Engineer: What is the target?

Analyst: A zinc-finger-containing protein from Pseudomonadota, possibly just one domain of it. The site is mostly loops, with a small contribution from strands.

Engineer: The target sequence is: MSKLQTNSQAVPPPNQFWNGTTAICAYCRAPAKLTDFGGERYPYRKDFGLLWVCPRCPDTFVGCHPNTVLPLGRTANKELREAKKAAHEAFDPLWRGKIAIEGCRPHKARKLGYTWLAGRLGIHVDQCHIGWFDIDQCQRVVDVCTPYLRKVA

The starting design, a 63-residue minibinder, is: MTKKEKKLEKAYKKFIRALKNPPKQAEILSKYAPPETVMKQMSILISHILRVNAKRFAKILNE

Predicted starting complex, target first:
Amino acid sequence: MSKLQTNSQAVPPPNQFWNGTTAICAYCRAPAKLTDFGGERYPYRKDFGLLWVCPRCPDTFVGCHPNTVLPLGRTANKELREAKKAAHEAFDPLWRGKIAIEGCRPHKARKLGYTWLAGRLGIHVDQCHIGWFDIDQCQRVVDVCTPYLRKVA
Amino acid sequence: MTKKEKKLEKAYKKFIRALKNPPKQAEILSKYAPPETVMKQMSILISHILRVNAKRFAKILNE
Repeated sequence: MSKLQTNSQAVPPPNQFWNGTTAICAYCRAPAKLTDFGGERYPYRKDFGLLWVCPRCPDTFVGCHPNTVLPLGRTANKELREAKKAAHEAFDPLWRGKIAIEGCRPHKARKLGYTWLAGRLGIHVDQCHIGWFDIDQCQRVVDVCTPYLRKVA
Repeated sequence: MTKKEKKLEKAYKKFIRALKNPPKQAEILSKYAPPETVMKQMSILISHILRVNAKRFAKILNE
């Protein structure tokens, strides 16, 4: 079952960047190509597993959930990948801190964290997934989370 | 069990668990694409699972 193999929050219904079977490039709208290590246009010399790679845009791709073809988010160039990393670095300590302080299970802490984040961003929790965010949304995550990092630490 | 044997058992369990994904993925993807497209993607996924797990087993066996 998909829940046993993927994070339930990470299994996307069709959207602008995933048509149900194929990732769609966020920049040029071409269908991305599912590519394993060693395949054409694979962006790394190290094995990072299955990637959805844009056939047109340079250095533009997204990974998959473990042992699936399901994308972790929208395809991303280097700038967006760095923005997603910054967003995760700002956000993830906040819900992981709840695990340490309250002893709650990781999946529950993560879910509560995204519920809080959705509220701060003014969006529905169903649409609050950093992997699917653009650069501006990633910056918003950093902005709303940063004041709380010192309080959690 | 030896330390090596415990590592092999864990690797085998990961492999078996991973093999449950392709049929499940095929069911999901079939809602949106014809069988030819789904089978092409599942072929890629299965090949990936086999490659990763074969490499893992070989690494443990060569310790």

How do they meet?

Analyst: The binder's first helix lies against target loops around Gly20 and Asn67, while its second reaches Leu34, Asp36 and Asp47. Nothing here has been made or assayed, so all structures and binding effects are predictions.

Engineer: Take the binder mutant K24L with R51I. What do the original residues touch?

Analyst: Lys24 has no stable partner; Arg51 forms salt bridges with target Asp36 and Asp47 and rests on Phe37. The mutant ranks lower than the start. Leu24 reaches target Leu4, but Ile51 loses its hold, probably because a short, uncharged side chain cannot pair with the aspartates.

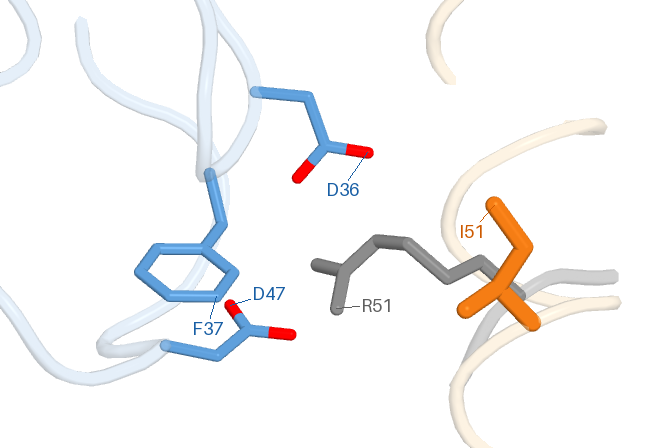
R51I near target Asp36, Phe37 and Asp47, with the old side chain gray, the new orange and target residues blue. Each close-up shows one of several predicted models, with close polar atoms joined by dashes; only those that persist from model to model count as bonds in the text.

Engineer: What about Y32F, Q41D and K55R?

Analyst: Tyr32 lies on target Pro14 and Gly20, Gln41 hydrogen-bonds to Thr21's backbone, and Lys55 grazes Asp47. The combination is predicted to be deleterious. Phe32 keeps its contacts and Arg55 gains a salt bridge to Asp47, but Asp41 trades its hydrogen bond for contact with Leu34. A charge against that hydrophobic residue may be the cost.

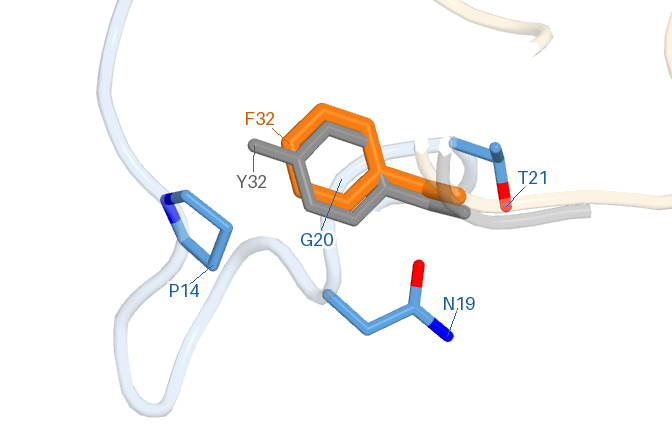
Y32F with target Pro14, Gly20 and Thr21.

Engineer: And Q41K with L45G?

Analyst: Gln41 bonds to target Thr21, and Leu45 sits against Asn67, Thr68 and Val69. This mutant ranks far lower, with no reliable placement on the target. Glycine removes a packing side chain and tends to weaken helices, though the lysine may also contribute.

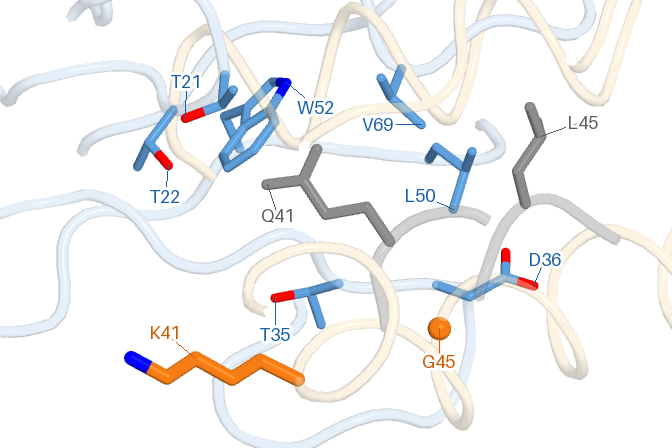
L45G and Q41K overlaid on the starting complex, near target Thr21, Leu50 and Val69.

Engineer: How do K24S, Y32D and H48L fare?

Analyst: Lys24 is free, Tyr32 covers target Pro14 and Gly20, and His48 hydrogen-bonds to Asp36 while touching Gly49 and Leu50. The result is greatly inferior by the score, and the binding mode becomes uncertain. Losing the ring at 32 or the hydrogen bond at 48 could be responsible.

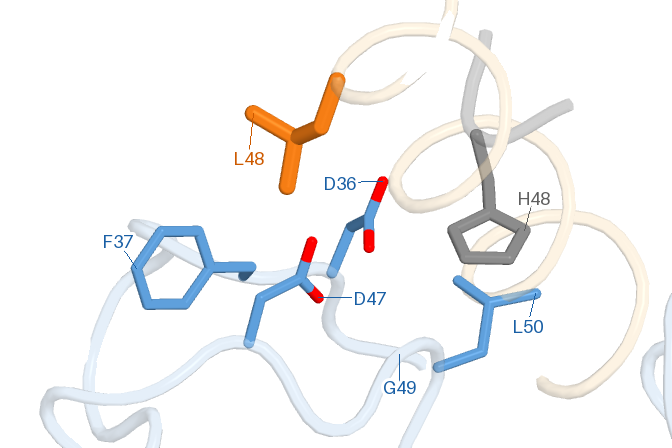
H48L overlaid on the starting complex, near target Asp36, Gly49 and Leu50.

Engineer: What happens with A18L and K24R?

Analyst: Ala18 touches target Asn67, and Lys24 has no lasting contact. The pair ranks lower. Leu18 still meets Asn67 and Arg24 finds no partner, so the contacts don't explain the drop.

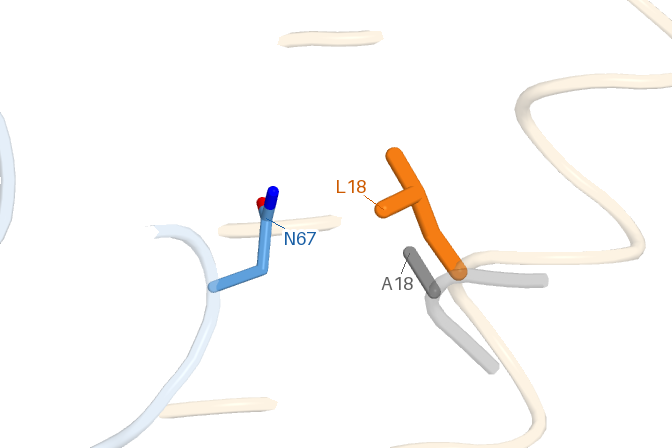
A18L beside target Asn67.

Engineer: Consider A18S, N21M and R51P.

Analyst: Ala18 and Asn21 both rest on target Asn67, and Arg51 pairs with the aspartates. These swaps are predicted to be strongly deleterious, leaving no trustworthy complex. Proline is a likely culprit, since it removes the charge and disrupts helical hydrogen bonding.

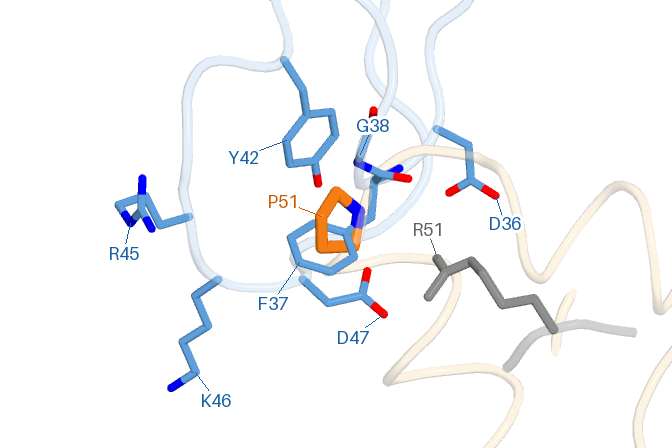
R51P overlaid on the starting complex, near target Asp36, Phe37 and Asp47.

Engineer: What about T37Q with Q41L?

Analyst: Thr37 has no regular partner, and Gln41 bonds to target Thr21's backbone. This mutant ranks higher and becomes the current lead, carrying both swaps forward. Leu41 nestles against Thr21, Leu34 and Trp52, while Gln37 hydrogen-bonds to Thr21. Plausibly, the longer residue at 37 takes over the polar job while leucine covers a hydrophobic patch.

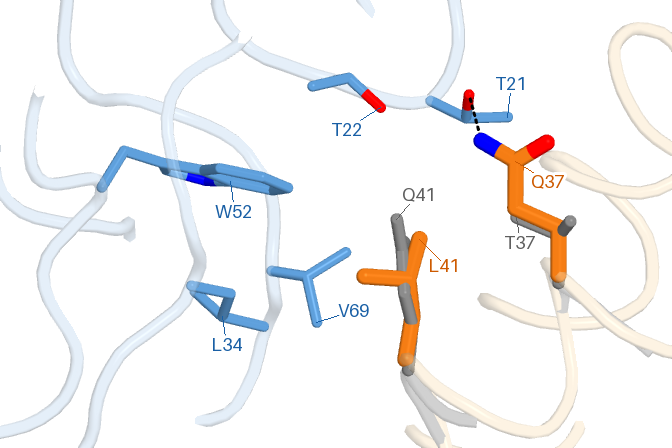
Q41L and T37Q with target Thr21, Leu34 and Trp52.

Engineer: On that lead, how do Y32R, L45A and I49L do?

Analyst: Tyr32 rests on target Pro14 and Gly20, Leu45 on Asn67 through Val69, and Ile49 brushes Asn67. The mutant is far inferior by the score. Arg32 and Ala45 only skim the surface, and Leu49 has no stable contact. Binder Gln25 gains a bond to target Asn67's backbone but leaves Leu70. The lost packing probably outweighs that bond.

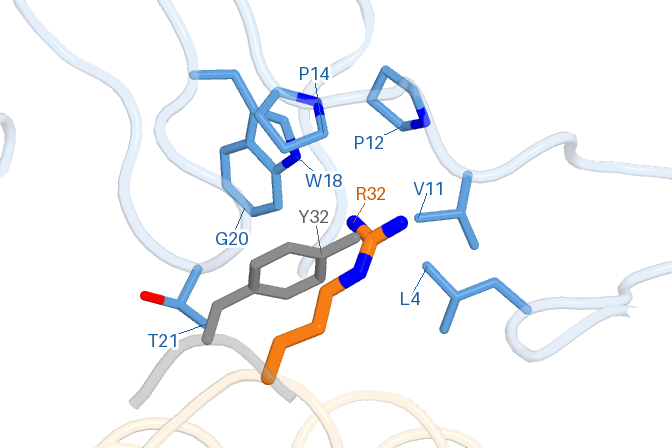
Y32R near target Val11, Pro14 and Gly20.

Engineer: And A33K, I44L and R51H?

Analyst: Ala33 touches target Thr21, Ile44 touches Leu34, and Arg51 bridges the aspartates. This ranks far below the current lead, and no dependable arrangement emerges. Histidine is shorter than arginine and mostly uncharged, so it likely cannot sustain those bridges, though the other swaps may matter too.

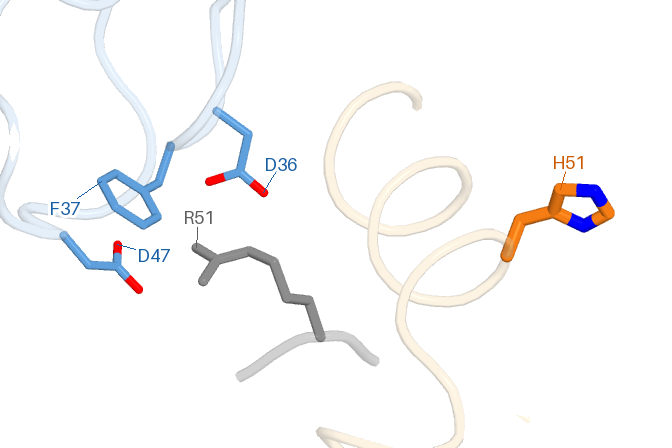
R51H overlaid on the lead's complex, near target Asp36, Phe37 and Asp47.

Engineer: What do Q25E and L45V do?

Analyst: Gln25 lies against target Thr68 and Leu70 and bonds to Val69's backbone; Leu45 spans Asn67 through Val69. The predicted effect is deleterious. Glu25 keeps a backbone bond but leaves Leu70, Val45 reaches only Thr68, and binder Met42 loses target Val69. Valine seems too short to cover this loop.

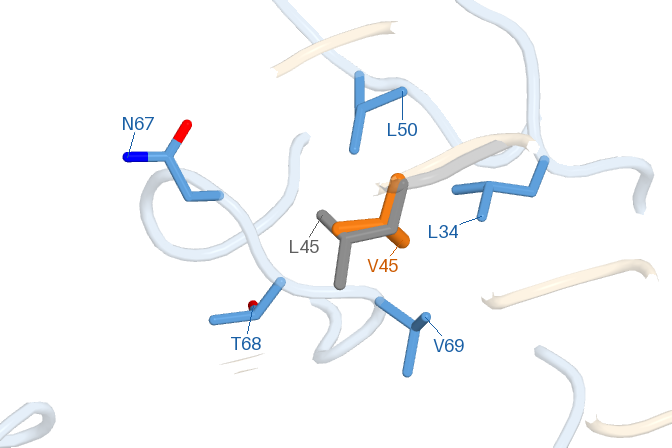
L45V with target Asn67, Thr68 and Val69.

Engineer: How about L29E with R51A?

Analyst: Leu29 leans on target Thr21, and Arg51 engages Asp36, Phe37 and Asp47. The mutant ranks much lower and cannot be placed with confidence. It puts a charge at a packing position and removes the salt bridges; either could account for that.

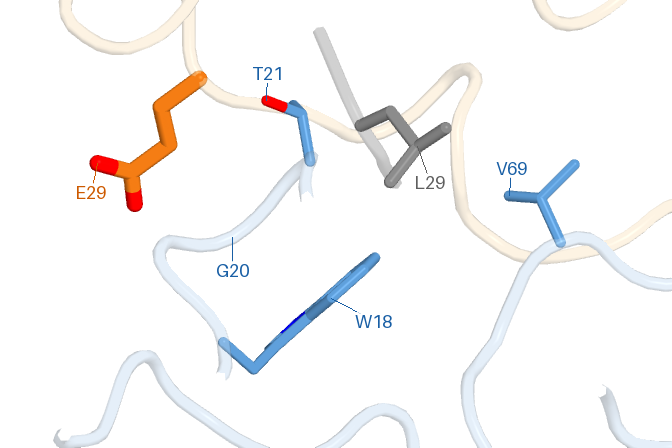
L29E overlaid on the lead's complex, near target Trp18, Thr21 and Val69.

Engineer: And L29I with Y32I?

Analyst: Leu29 meets target Thr21, and Tyr32 meets Pro14 and Gly20. The pair is predicted to be neutral, so the lead stays. Ile29 makes only glancing contacts, while Ile32 settles on Gly20 and Thr21. Some neighboring contacts fade too, yet this region apparently tolerates other hydrophobic shapes.

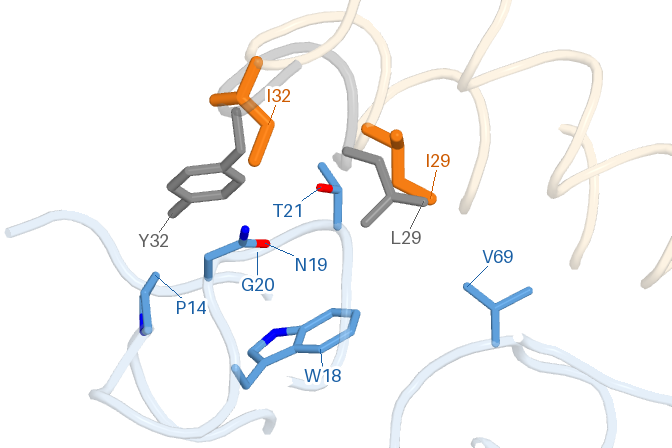
Y32I and L29I near target Pro14, Gly20 and Thr21.

Engineer: What about N21S, P34D and V38I?

Analyst: Asn21 touches target Asn67; Pro34 and Val38 have no consistent partners. The mutant is superior by the score, and all three swaps enter the current lead. Ser21 adds a hydrogen bond to Asn67's backbone, while Asp34 and Ile38 just brush Thr21. Binder Leu41 also gains target Val69, and Gln37 shifts its bond to Thr21's backbone. The serine's bond may help, but the credit is shared.

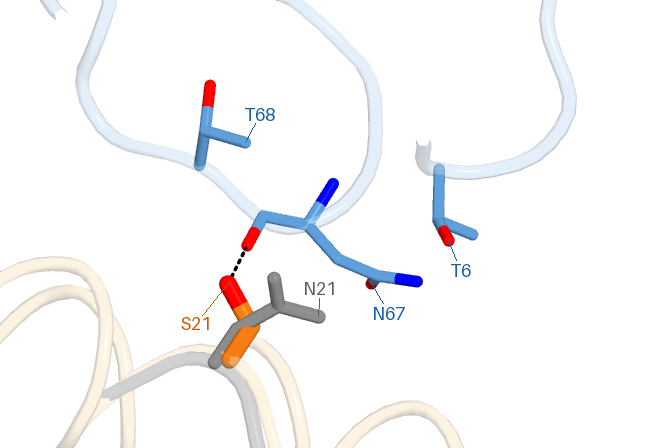
N21S beside target Asn67 and Thr68.

Engineer: From there, what do Y32H and A58K do?

Analyst: Tyr32 now covers target Pro14, Gly20 and Thr21, and Ala58 has no stable contact. The mutant ranks about level and is not kept. His32 retains Gly20 and Thr21, and Lys58 stays unpaired, suggesting that the Pro14 contact is dispensable.

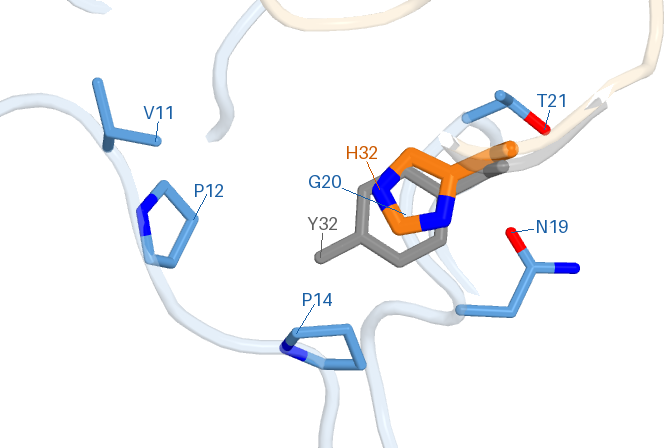
Y32H with target Pro14, Gly20 and Thr21.

Engineer: And Q25E together with L29I?

Analyst: Gln25 holds the target loop from Thr68 to Leu70, and Leu29 rests on Trp18 and Thr21. The pair is predicted to be highly deleterious, with no credible binding mode. Ile29 was tolerated in a different background, while both Glu25 mutants fall, which tentatively implicates the added charge.

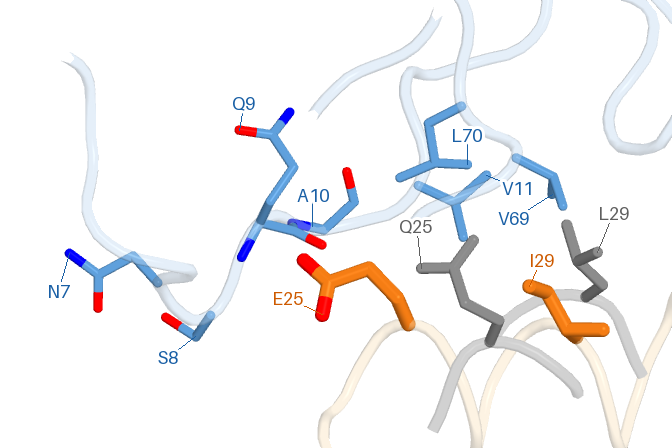
L29I and Q25E overlaid on the lead's complex, near target Val11, Val69 and Leu70.

Engineer: How does L45M with R51M fare?

Analyst: Leu45 lines target Asn67 through Val69, and Arg51 pairs with Asp36 and Asp47. It ranks far lower, its position on the target unresolved. Methionine is long but uncharged, so reach alone may not suffice at 51; the swap at 45 could hurt as well.

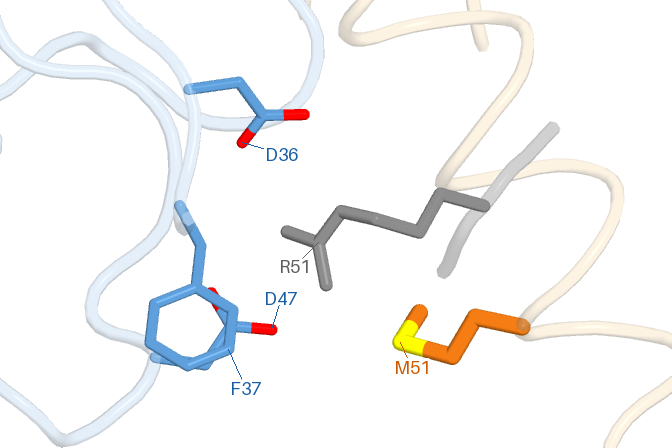
R51M overlaid on the lead's complex, near target Asp36, Phe37 and Asp47.

Engineer: Consider Q25W, I44A and I49A.

Analyst: Gln25 bonds to target Val69's backbone, Ile44 contacts Leu34, and Ile49 grazes Asn67. By the score, this mutant is far inferior. Trp25 lies on Thr68 through Leu70 without the hydrogen bond, Ala44 still touches Leu34, and Ala49 is out of contact. Binder Ser21, Gln37 and Leu41 also lose interactions, suggesting a looser fit overall.

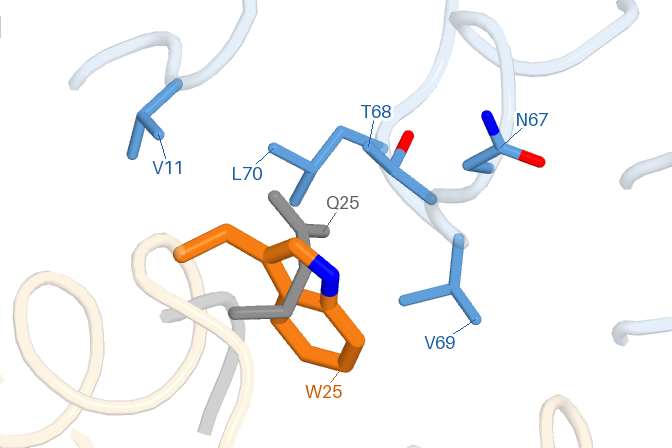
Q25W with target Thr68, Val69 and Leu70.

Engineer: What about S21A and I28V?

Analyst: Ser21 bonds to target Asn67's backbone, and Ile28 rests on Val11. The mutant ranks lower. Both new residues keep their partners, but alanine has no hydroxyl for the hydrogen bond. That probably costs something, as may the smaller valine.

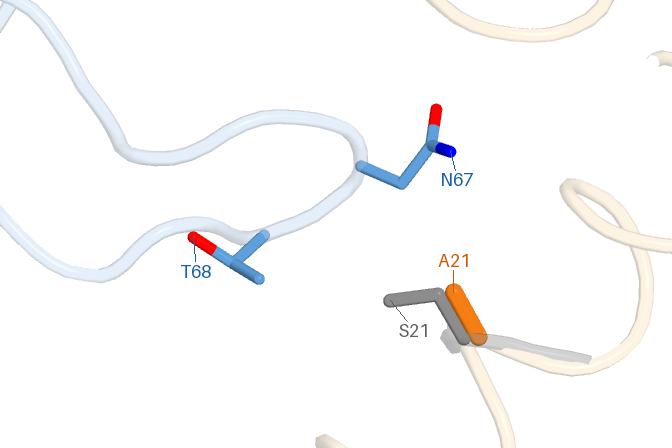
S21A beside target Asn67 and Thr68.

Engineer: And L41F, I49V and R51M?

Analyst: Leu41 fits against target Leu34, Trp52 and Val69, Ile49 skims Asn67, and Arg51 bridges the aspartates. The prediction is severely deleterious, with no well-defined complex. The salt bridges are again impossible, and phenylalanine might crowd its patch.

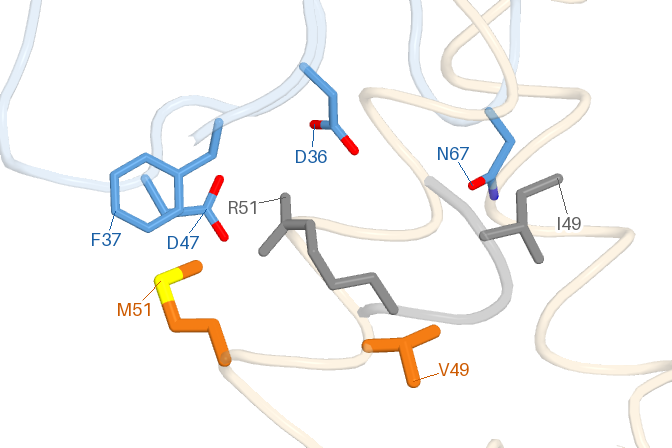
R51M and I49V overlaid on the lead's complex, near target Asp36, Asp47 and Asn67.

Engineer: Which design comes out best overall?

Analyst: The one carrying N21S, P34D, T37Q, V38I and Q41L. It ranks far higher than the start, and its interface is predicted with confidence. Its sequence is: MTKKEKKLEKAYKKFIRALKSPPKQAEILSKYADPEQIMKLMSILISHILRVNAKRFAKILNE

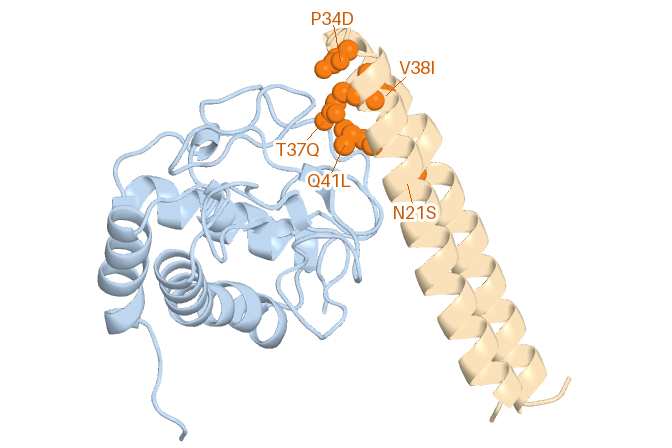
The final complex, with the target pale blue, the binder pale orange and side chains differing from the start as orange spheres.

Engineer: So what does this target want from a binder?

Analyst: The predictions favor arginine at binder position 51, facing target Asp36 and Asp47, with His48 bonding to Asp36 alongside. They favor a hydrophobic middle: Leu41 against target Leu34, Trp52 and Val69, Ile44 against Leu34, and Met42 and Leu45 at the Val69 loop. Uncharged polar residues suit the exposed loop backbone, with binder Ser21, Gln25 and Gln37 bonding to target Asn67, Val69 and Thr21, respectively. Binder Ile28 and Leu29 add hydrophobic packing, while position 32 tolerates tyrosine, histidine or isoleucine.

Because swaps always come in groups, individual blame is inferred. Still, the predictions argue against replacing binder Arg51, shrinking Leu45, or putting charges at 25, 29, 32 or 41.